# Shaping a nanobody against Fokinia SecB

The target, protein-export protein SecB from Fokinia: MENSDKATSSLEGQQVPVLEVQFQFLKDLSFESNGHYISSESPIQQDIRVSFDVNVVVFDVRNTYDVVLNCKVESMFKEQLVFVVELQYCARITIAEHVSEQDREIMLFVTTPTLLFPYVRNIVSDVACLGSYPVLLLAPFDFAALYARKKSE

The starting nanobody: QVQLQESGGGSVQAGGSLRLSCVASGSIYVLYRMDWYRQAPGKQRELVAGIKMGGDANYGDFVKGRFTISRDNAKNTVYLQMDSLKPEDTAVYYCAAIDTLFSDDDEDYWGHGTQVTVSS

This is the structural model for those sequences.
Amino acid sequence: MENSDKATSSLEGQQVPVLEVQFQFLKDLSFESNGHYISSESPIQQDIRVSFDVNVVVFDVRNTYDVVLNCKVESMFKEQLVFVVELQYCARITIAEHVSEQDREIMLFVTTPTLLFPYVRNIVSDVACLGSYPVLLLAPFDFAALYARKKSE
Amino acid sequence: QVQLQESGGGSVQAGGSLRLSCVASGSIYVLYRMDWYRQAPGKQRELVAGIKMGGDANYGDFVKGRFTISRDNAKNTVYLQMDSLKPEDTAVYYCAAIDTLFSDDDEDYWGHGTQVTVSS
């Protein structure tokens, strides 16, 4: 207990990184396309709905976690589902034991999902392309803002 | 789907101790927050203690240092050590949980409850 104040933040810059990504992987992907209802014209006014969630798995070994970024993308046209993509993209990370509870929570729910987002974006774009849909590039998502809002609730 | 199972309830004399446990099953994911609530007959359900994944804990005012909440994230288990029990602590104790921070779903998970009876 005497060493709880030894936490080192990444702002000091000269120390060994306190967050390490061991590896990352696509955990689950599903794609359902309903293009046949688009009879004589392309769905020009698609309504794209995107949602994210983050889950964490804790292991018994040395502050090791799996951070799972969940993403669901639905394309709608006149209340009809055009396609849906659902995926889980995961990083296995380690966090230094001296990291405070608050900083650890930020690393799990903000830092890691932010690092994983570009991969999720690319997978969604590729899958939409495979379905012969227009290029779909997800807008940047601010996990820090979402975390701050949810924490104050 | 997540299921919560309480254990460790029973009868004890005033001044005694009990340790409640609640095990979550049906998911490999750590539950973001796990809570103990209690409800005595004719009274409203009230928070006894809560603990976040990172170990940050809070307690109902009536606890006054007599109870301690803890958790084991690898086992998805939360504990309530109840010391210096009083007859007014007699109630059904419920485990509750919120599985993720970001979920827009309002799914709160609840156990079936365990009876605690404190005799004078």
């Amino acid at each position: 207990m005497e060493n709880s104040d030894k936490a080192t933040s990444s702002l000091e810059g000269q120390q060994v990184p306190v967050l390490e990504v061991q590896f990352q992987f696509l955990k689950d992907l599903s794609f359902e396309s309903n293009g046949h209802y688009i009879s004589s014209e392309s769905p020009i006014q698609q309504d794209i709905r995107v949602s994210f969630d983050v889950n964490v798995v804790v292991f018994d070994v040395r502050n090791t976690y799996d951070v799972v970024l969940n993403c669901k993308v639905e394309s709608m046209f006149k209340e009809q589902l055009v396609f849906v993509v659902e995926l889980q993209y995961c990083a296995r990370i380690t966090i230094a034991e001296h990291v405070s509870e608050q900083d650890r929570e930020i690393m799990l729910f903000v830092t890691t999902p932010t690092l994983l987002f570009p991969y999720v974006r690319n997978i969604v774009s590729d899958v939409a392309c495979l379905g012969s849909y227009p290029v779909l590039l997800l807008a940047p998502f601010d996990f820090a803002a979402l975390y701050a809002r949810k924490k104050s609730e | 789907q997540v299921q919560l199972q309480e254990s460790g309830g029973g009868s004890v004399q005033a001044g005694g101790s009990l340790r409640l446990s609640c095990v979550a099953s049906g998911s490999i994911y750590v539950l973001y927050r796990m809570d103990w609530y209690r409800q005595a007959p004719g009274k409203q359900r009230e928070l006894v203690a809560g603990i976040k994944m990172g170990g940050d804990a809070n307690y109902g005012d009536f606890v006054k240092g007599r109870f301690t909440i803890s958790r084991d994230n690898a086992k998805n288990t939360v504990y309530l050590q109840m010391d210096s029990l009083k007859p007014e602590d007699t109630a059904v104790y419920y485990c509750a949980a919120i599985d993720t921070l970001f979920s827009d779903d309002d799914e709160d998970y609840w156990g079936h409850g365990t009876q605690v009876t404190v005799s004078s």

The site spans a strand and neighbouring helices of the target. The strand offers Asp53, Asn55, several valines and a backbone open to hydrogen bonding. The helices offer the hydrophobic Phe109, Leu146 and Tyr147, bordered by charged Glu105 and Lys150. The nanobody engages mainly through its CDR1 and CDR3 loops.

Nothing here has been measured: all structures and outcomes are computed predictions. Residues are numbered sequentially along each chain, not by an antibody scheme. Each step makes swaps in the current lead, which at first is the starting nanobody.

## Step 1: V30L/G54K

Does V30L/G54K render the binder less effective at binding the target?

Prediction: Yes, far less effective. In the current lead, binder Val30 pairs its backbone with target Val56 and rests against Val58, while binder Gly54 grazes target Glu101. The variant cannot be placed reliably. Added bulk at either position may disturb the fit.

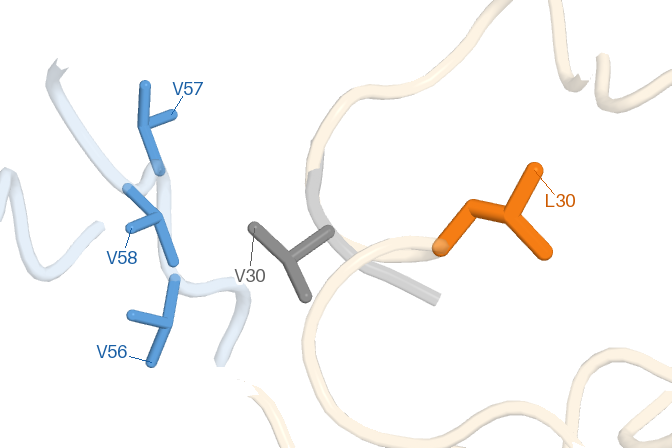
V30L near target Val56, Val57 and Val58, with the old side chain gray, the new one orange and target residues blue. In every panel, a dashed line is a polar contact in that particular model; the text goes by what most predictions agree on, which may be fewer bonds.

## Step 2: Y29F/G54A

Suppose someone swaps in Y29F/G54A. Would that be an upgrade for binding?

Prediction: No, a large downgrade. Binder Tyr29 lies against target Asn55 and Val57. Phenylalanine keeps its ring but lacks the hydroxyl, and alanine limits the backbone freedom that glycine gives CDR2. No dependable complex emerges to show which change matters.

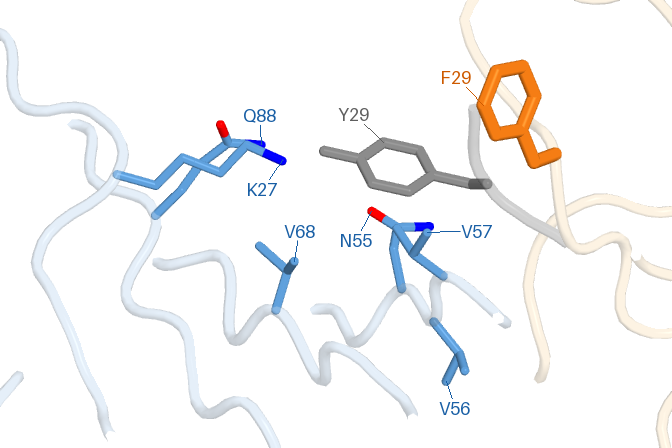
Y29F overlaid on the current lead's pose, near target Asn55, Val56 and Val57.

## Step 3: I28F/Y29M

What happens to affinity for the target when I28F/Y29M is introduced?

Prediction: Affinity falls sharply. Binder Ile28 and Tyr29 both lean on target Val57. The swaps add a ring at position 28 and remove one at 29, possibly spoiling the match with the strand, and the variant has no clear binding position.

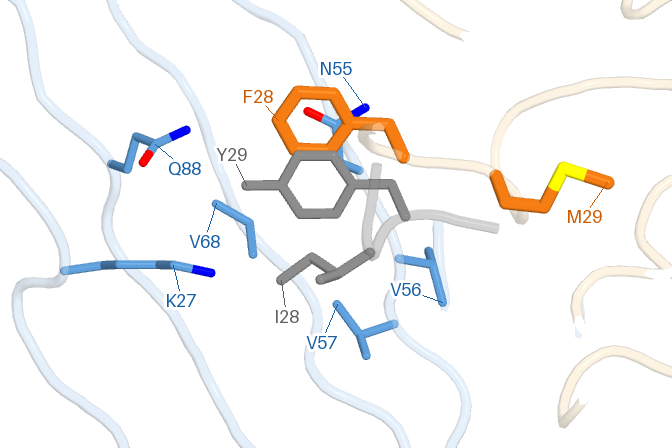
I28F/Y29M overlaid on the current lead's pose, near target Asn55, Val56 and Val57.

## Step 4: Y29L/L101Y

With Y29L/L101Y, does the binder become less sticky toward the target?

Prediction: Yes, much less sticky. Binder Leu101 in CDR3 sits among target Phe109, Tyr147 and Lys150. Tyrosine may be too large there, or binder Leu29 may cover the strand less well than a flat ring. The modelled complex is too uncertain to tell.

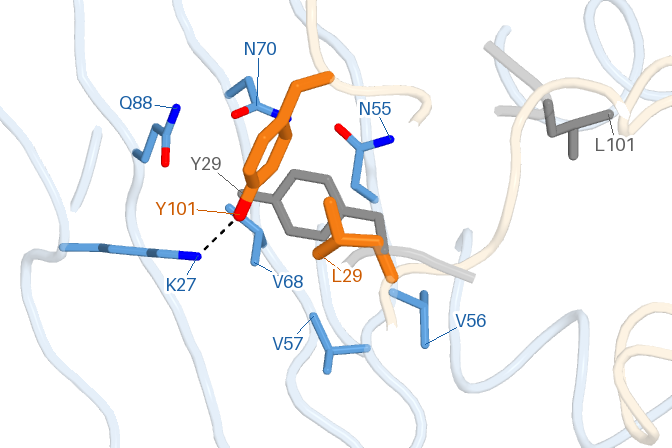
Y29L/L101Y, shown with target Asn55, Val56 and Val57.

## Step 5: I28L/Y29M

Does I28L/Y29M represent an improvement in binding?

Prediction: No, a large regression. Leucine matches binder Ile28 in size, yet the variant again finds no convincing placement. The swap shared with step 3 casts suspicion on losing Tyr29's ring from target Asn55 and Val57, without isolating it. The starting nanobody remains the current lead.

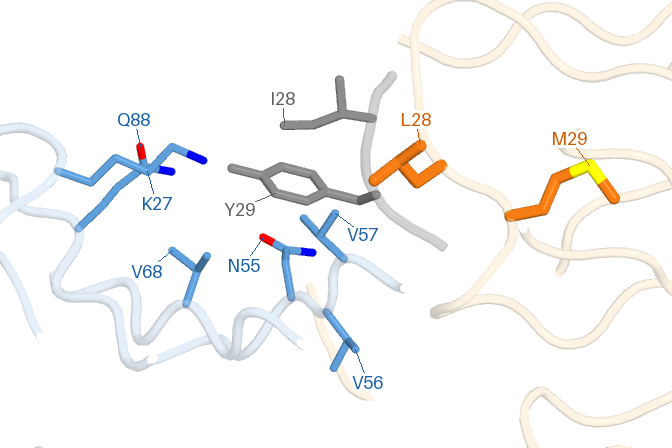
I28L/Y29M overlaid on the current lead's pose, beside target Asn55, Val56 and Val57.

## Step 6: L101P/F102Y

Does L101P/F102Y make the binder less effective at binding?

Prediction: No, far more effective. Binder Pro101 keeps leucine's contacts with target Phe109 and Tyr147 but leaves Lys150. Binder Tyr102 keeps phenylalanine's contacts with target Asp53, Val54, Phe109, Leu146 and Tyr147, and adds a hydrogen bond to the Phe109 backbone.

The nanobody also shifts. Its Ile28 trades packing against target Val57 for a backbone hydrogen bond with Val58, and its Val30 reaches target Tyr65 and Phe109. Binder Tyr32 loses its hydrogen bond to target Glu105, and binder Met53 leaves target Val56.

Proline may stiffen CDR3 while the new hydroxyl anchors it. Both swaps are carried forward in the current lead.

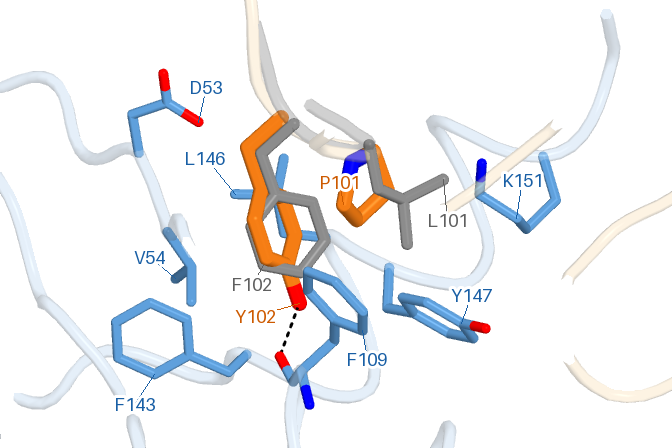
L101P/F102Y among target Asp53, Val54, Phe109, Leu146 and Tyr147.

## Step 7: R33T/Y102S

Suppose R33T/Y102S is swapped in. Would binding get an upgrade?

Prediction: No, a steep downgrade, with no reliable docking. Serine has a hydroxyl but probably cannot reach the target Phe109 backbone or fill the space of binder Tyr102's ring. Binder Arg33 only brushes target Glu153, though its loss may also count.

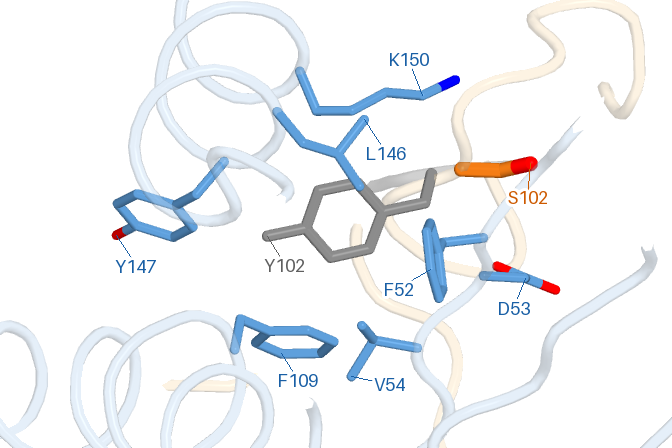
Y102S with target Asp53, Val54, Phe109, Leu146 and Tyr147.

## Step 8: I28L/Y102F

What happens to affinity when I28L/Y102F enters the binder?

Prediction: Affinity falls. Binder Leu28 preserves the backbone bond with target Val58. Binder Phe102 gains target Phe143 but loses Asp53, Tyr147 and the hydrogen bond to Phe109. The contacts suggest that the missing hydroxyl matters, although the swaps are not separated.

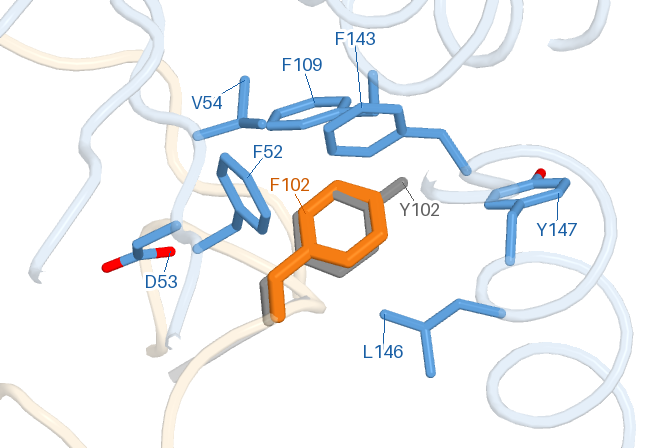
Y102F with target Val54, Phe109, Phe143 and Leu146.

## Step 9: V30M/Y32L

Is the V30M/Y32L variant less sticky toward the target?

Prediction: Yes, less sticky. Binder Met30 keeps the backbone bond with target Val56 but touches Leu108 in place of Phe109. Binder Leu32 loses tyrosine's packing and hydrogen bond with target Tyr147.

CDR3 is affected too: Pro101 leaves target Tyr147, and Tyr102 loses target Val54 and the Phe109 hydrogen bond. New hydrogen bonds from binder Tyr37, Lys52 and Met53 to the helices apparently do not compensate.

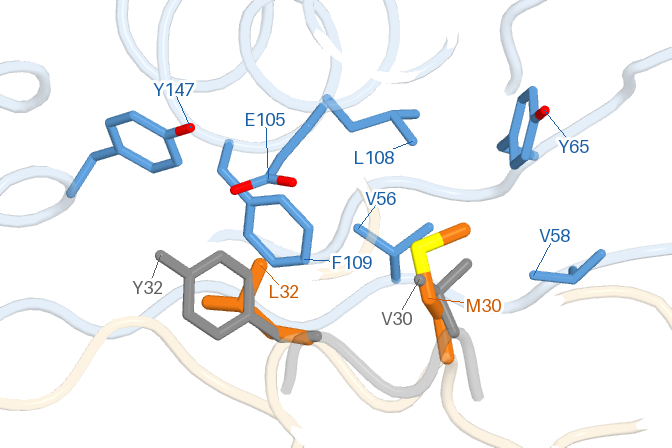
V30M/Y32L among target Val56, Tyr65, Leu108, Phe109 and Tyr147.

## Step 10: Y32F/Y102L

Does Y32F/Y102L amount to an improvement in binding?

Prediction: No, a regression. Binder Phe32 still meets target Phe109 and Tyr147, but loses Glu105 and the hydrogen bond to Tyr147. Binder Leu102 retains only target Asp53 and Leu146. Losing the hydroxyls and a ring probably outweighs gains elsewhere, such as binder Arg33 settling against target Lys151.

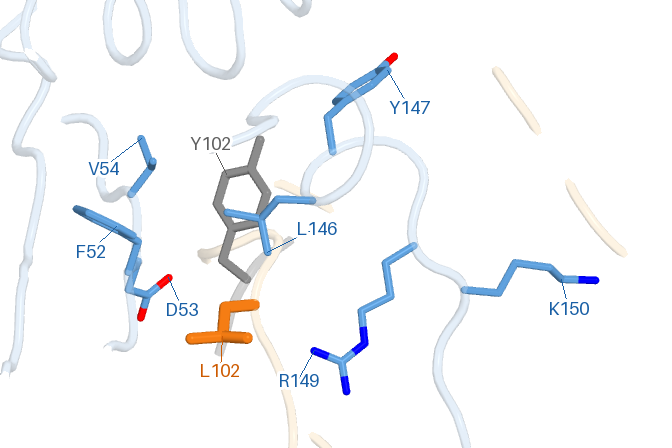
Y102L with target Asp53, Val54, Leu146 and Tyr147.

## Step 11: R33D/K52I

Does R33D/K52I leave the binder less effective at binding?

Prediction: Yes, far less effective, and its placement becomes uncertain. Binder Arg33 merely skims target Glu153, as binder Lys52 does target Glu105 and Lys151, so contacts do not explain the drop. Removing positive charge and adding negative charge near glutamates may contribute.

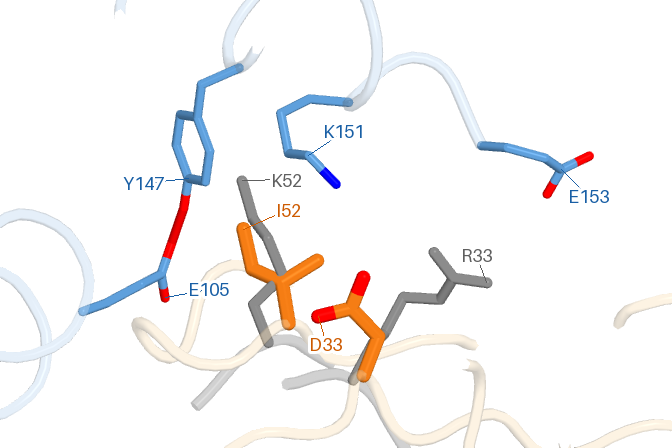
R33D/K52I overlaid on the current lead's pose, near target Glu105, Lys151 and Glu153.

## Step 12: I28S/Y102F

Suppose the binder takes on I28S/Y102F. Is that an upgrade for binding?

Prediction: No, a large downgrade. Binder Ser28 loses the backbone bond with target Val58, and binder Phe102 loses target Tyr147 and the Phe109 hydrogen bond while gaining Phe143.

The nanobody moves: its Tyr32 bonds to target Glu105 again, but its Val30 leaves target Tyr65 and Phe109, and its Met53 leaves target Arg104. Loosening CDR1 and CDR3 together may explain why the loss exceeds that in step 8.

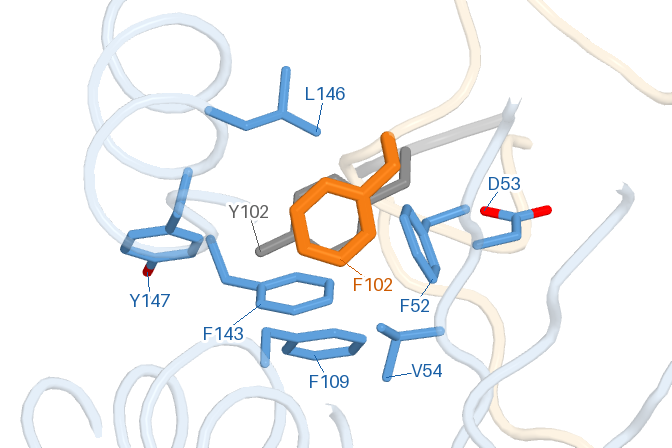
Y102F with target Asp53, Val54, Phe109, Phe143 and Leu146.

## Step 13: Y29F/S103Y

What happens to affinity when Y29F/S103Y is introduced?

Prediction: Affinity falls steeply, and no trustworthy arrangement appears. Binder Ser103 has only glancing contact with target Asp53 and Lys150, and a large ring may fit poorly there. Binder Tyr29 also loses its hydroxyl, as in step 2, so either swap could be responsible.

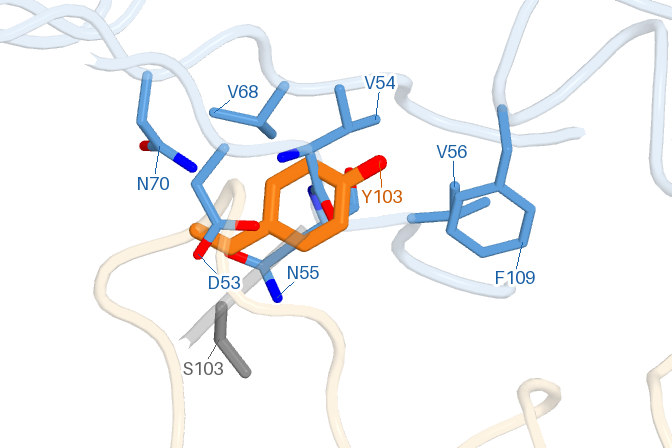
S103Y overlaid on the current lead's pose, with target Asp53, Val54 and Asn55.

## Step 14: I28S/T100S

With I28S/T100S, does the binder become less sticky?

Prediction: No, about equally sticky. Here binder Ser28 keeps the backbone bond with target Val58, suggesting that isoleucine is not essential for it. Binder Ser100 loses threonine's packing against target Asp53 but still hydrogen-bonds to Asp53 and the Val54 backbone. Binder Lys52 gains a bond to the backbone of target Lys151. The current lead stays as it is after step 6.

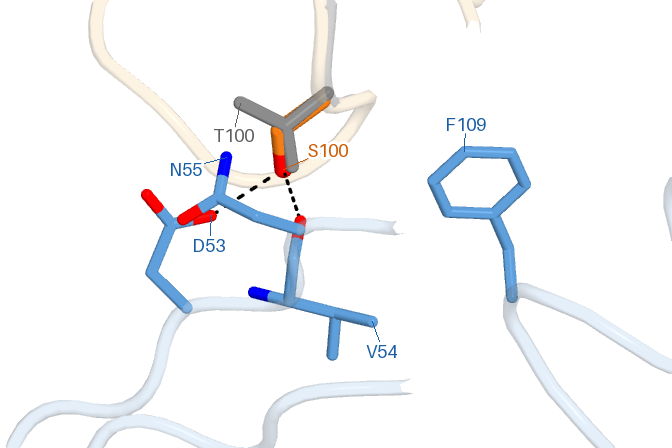
T100S beside target Asp53, Val54 and Asn55.

## Step 15: K52L/T100S

Does K52L/T100S represent an improvement in binding?

Prediction: Yes, an improvement. Binder Leu52 nestles against target Glu105 and Lys151, which lysine hardly reaches, and binder Asp56 now also rests against Lys151. Binder Ser100 again keeps the hydrogen bonds to the strand.

Leucine may suit the hydrocarbon stems of these charged residues while relieving repulsion from Lys151. Since T100S also appears in the neutral step 14, K52L is the likelier contributor, though it is never tried alone. Both swaps are kept.

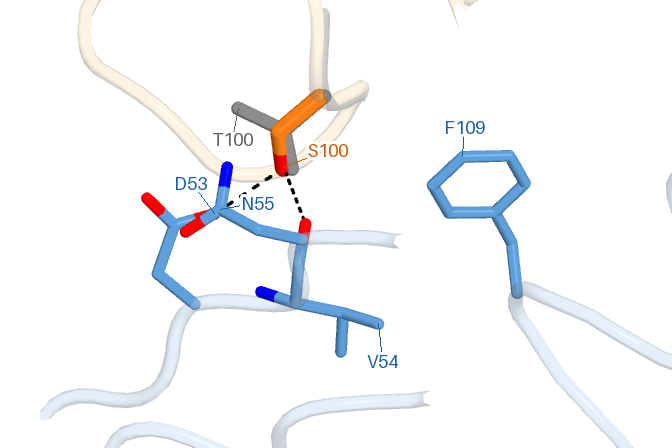
T100S with target Asp53, Val54, Asn55 and Phe109.

## The resulting design

The best design carries K52L/T100S/L101P/F102Y. It is predicted to bind far better than the start, with a confidently modelled interface.

Its sequence: QVQLQESGGGSVQAGGSLRLSCVASGSIYVLYRMDWYRQAPGKQRELVAGILMGGDANYGDFVKGRFTISRDNAKNTVYLQMDSLKPEDTAVYYCAAIDSPYSDDDEDYWGHGTQVTVSS

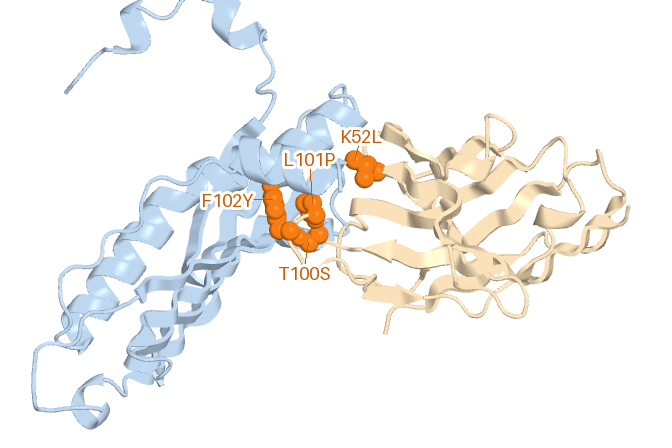
The whole final complex, with the target pale blue, the binder pale orange and side chains that differ from the start as orange spheres.

## What does this target want from a binder?

Along the target's strand, the predictions favor backbone pairing and small polar side chains. Binder positions 28 and 30 pair with target Val58 and Val56, with Tyr29 lying over Asn55 and Val57. Position 28 can tolerate serine while Tyr102 is present, and compact Val30 also reaches target Tyr65 and Phe109. Serine or threonine at binder position 100 bonds to target Asp53 and Val54.

At the helices, they favor tyrosines that both pack and hydrogen-bond: binder Tyr102 to the target Phe109 backbone and binder Tyr32 to target Tyr147, with binder Pro101 against both target residues. In CDR2, nonpolar Leu52 and Met53 cover the area around target Glu105, and acidic Asp56 forms a salt bridge with target Lys151.

The predictions disfavor replacing binder Tyr29, Tyr32, Arg33 or Tyr102, enlarging Val30 or Gly54, and placing aromatic rings at positions 28, 101 or 103. Each of these cautions comes from paired swaps, so the share of any single residue remains an inference.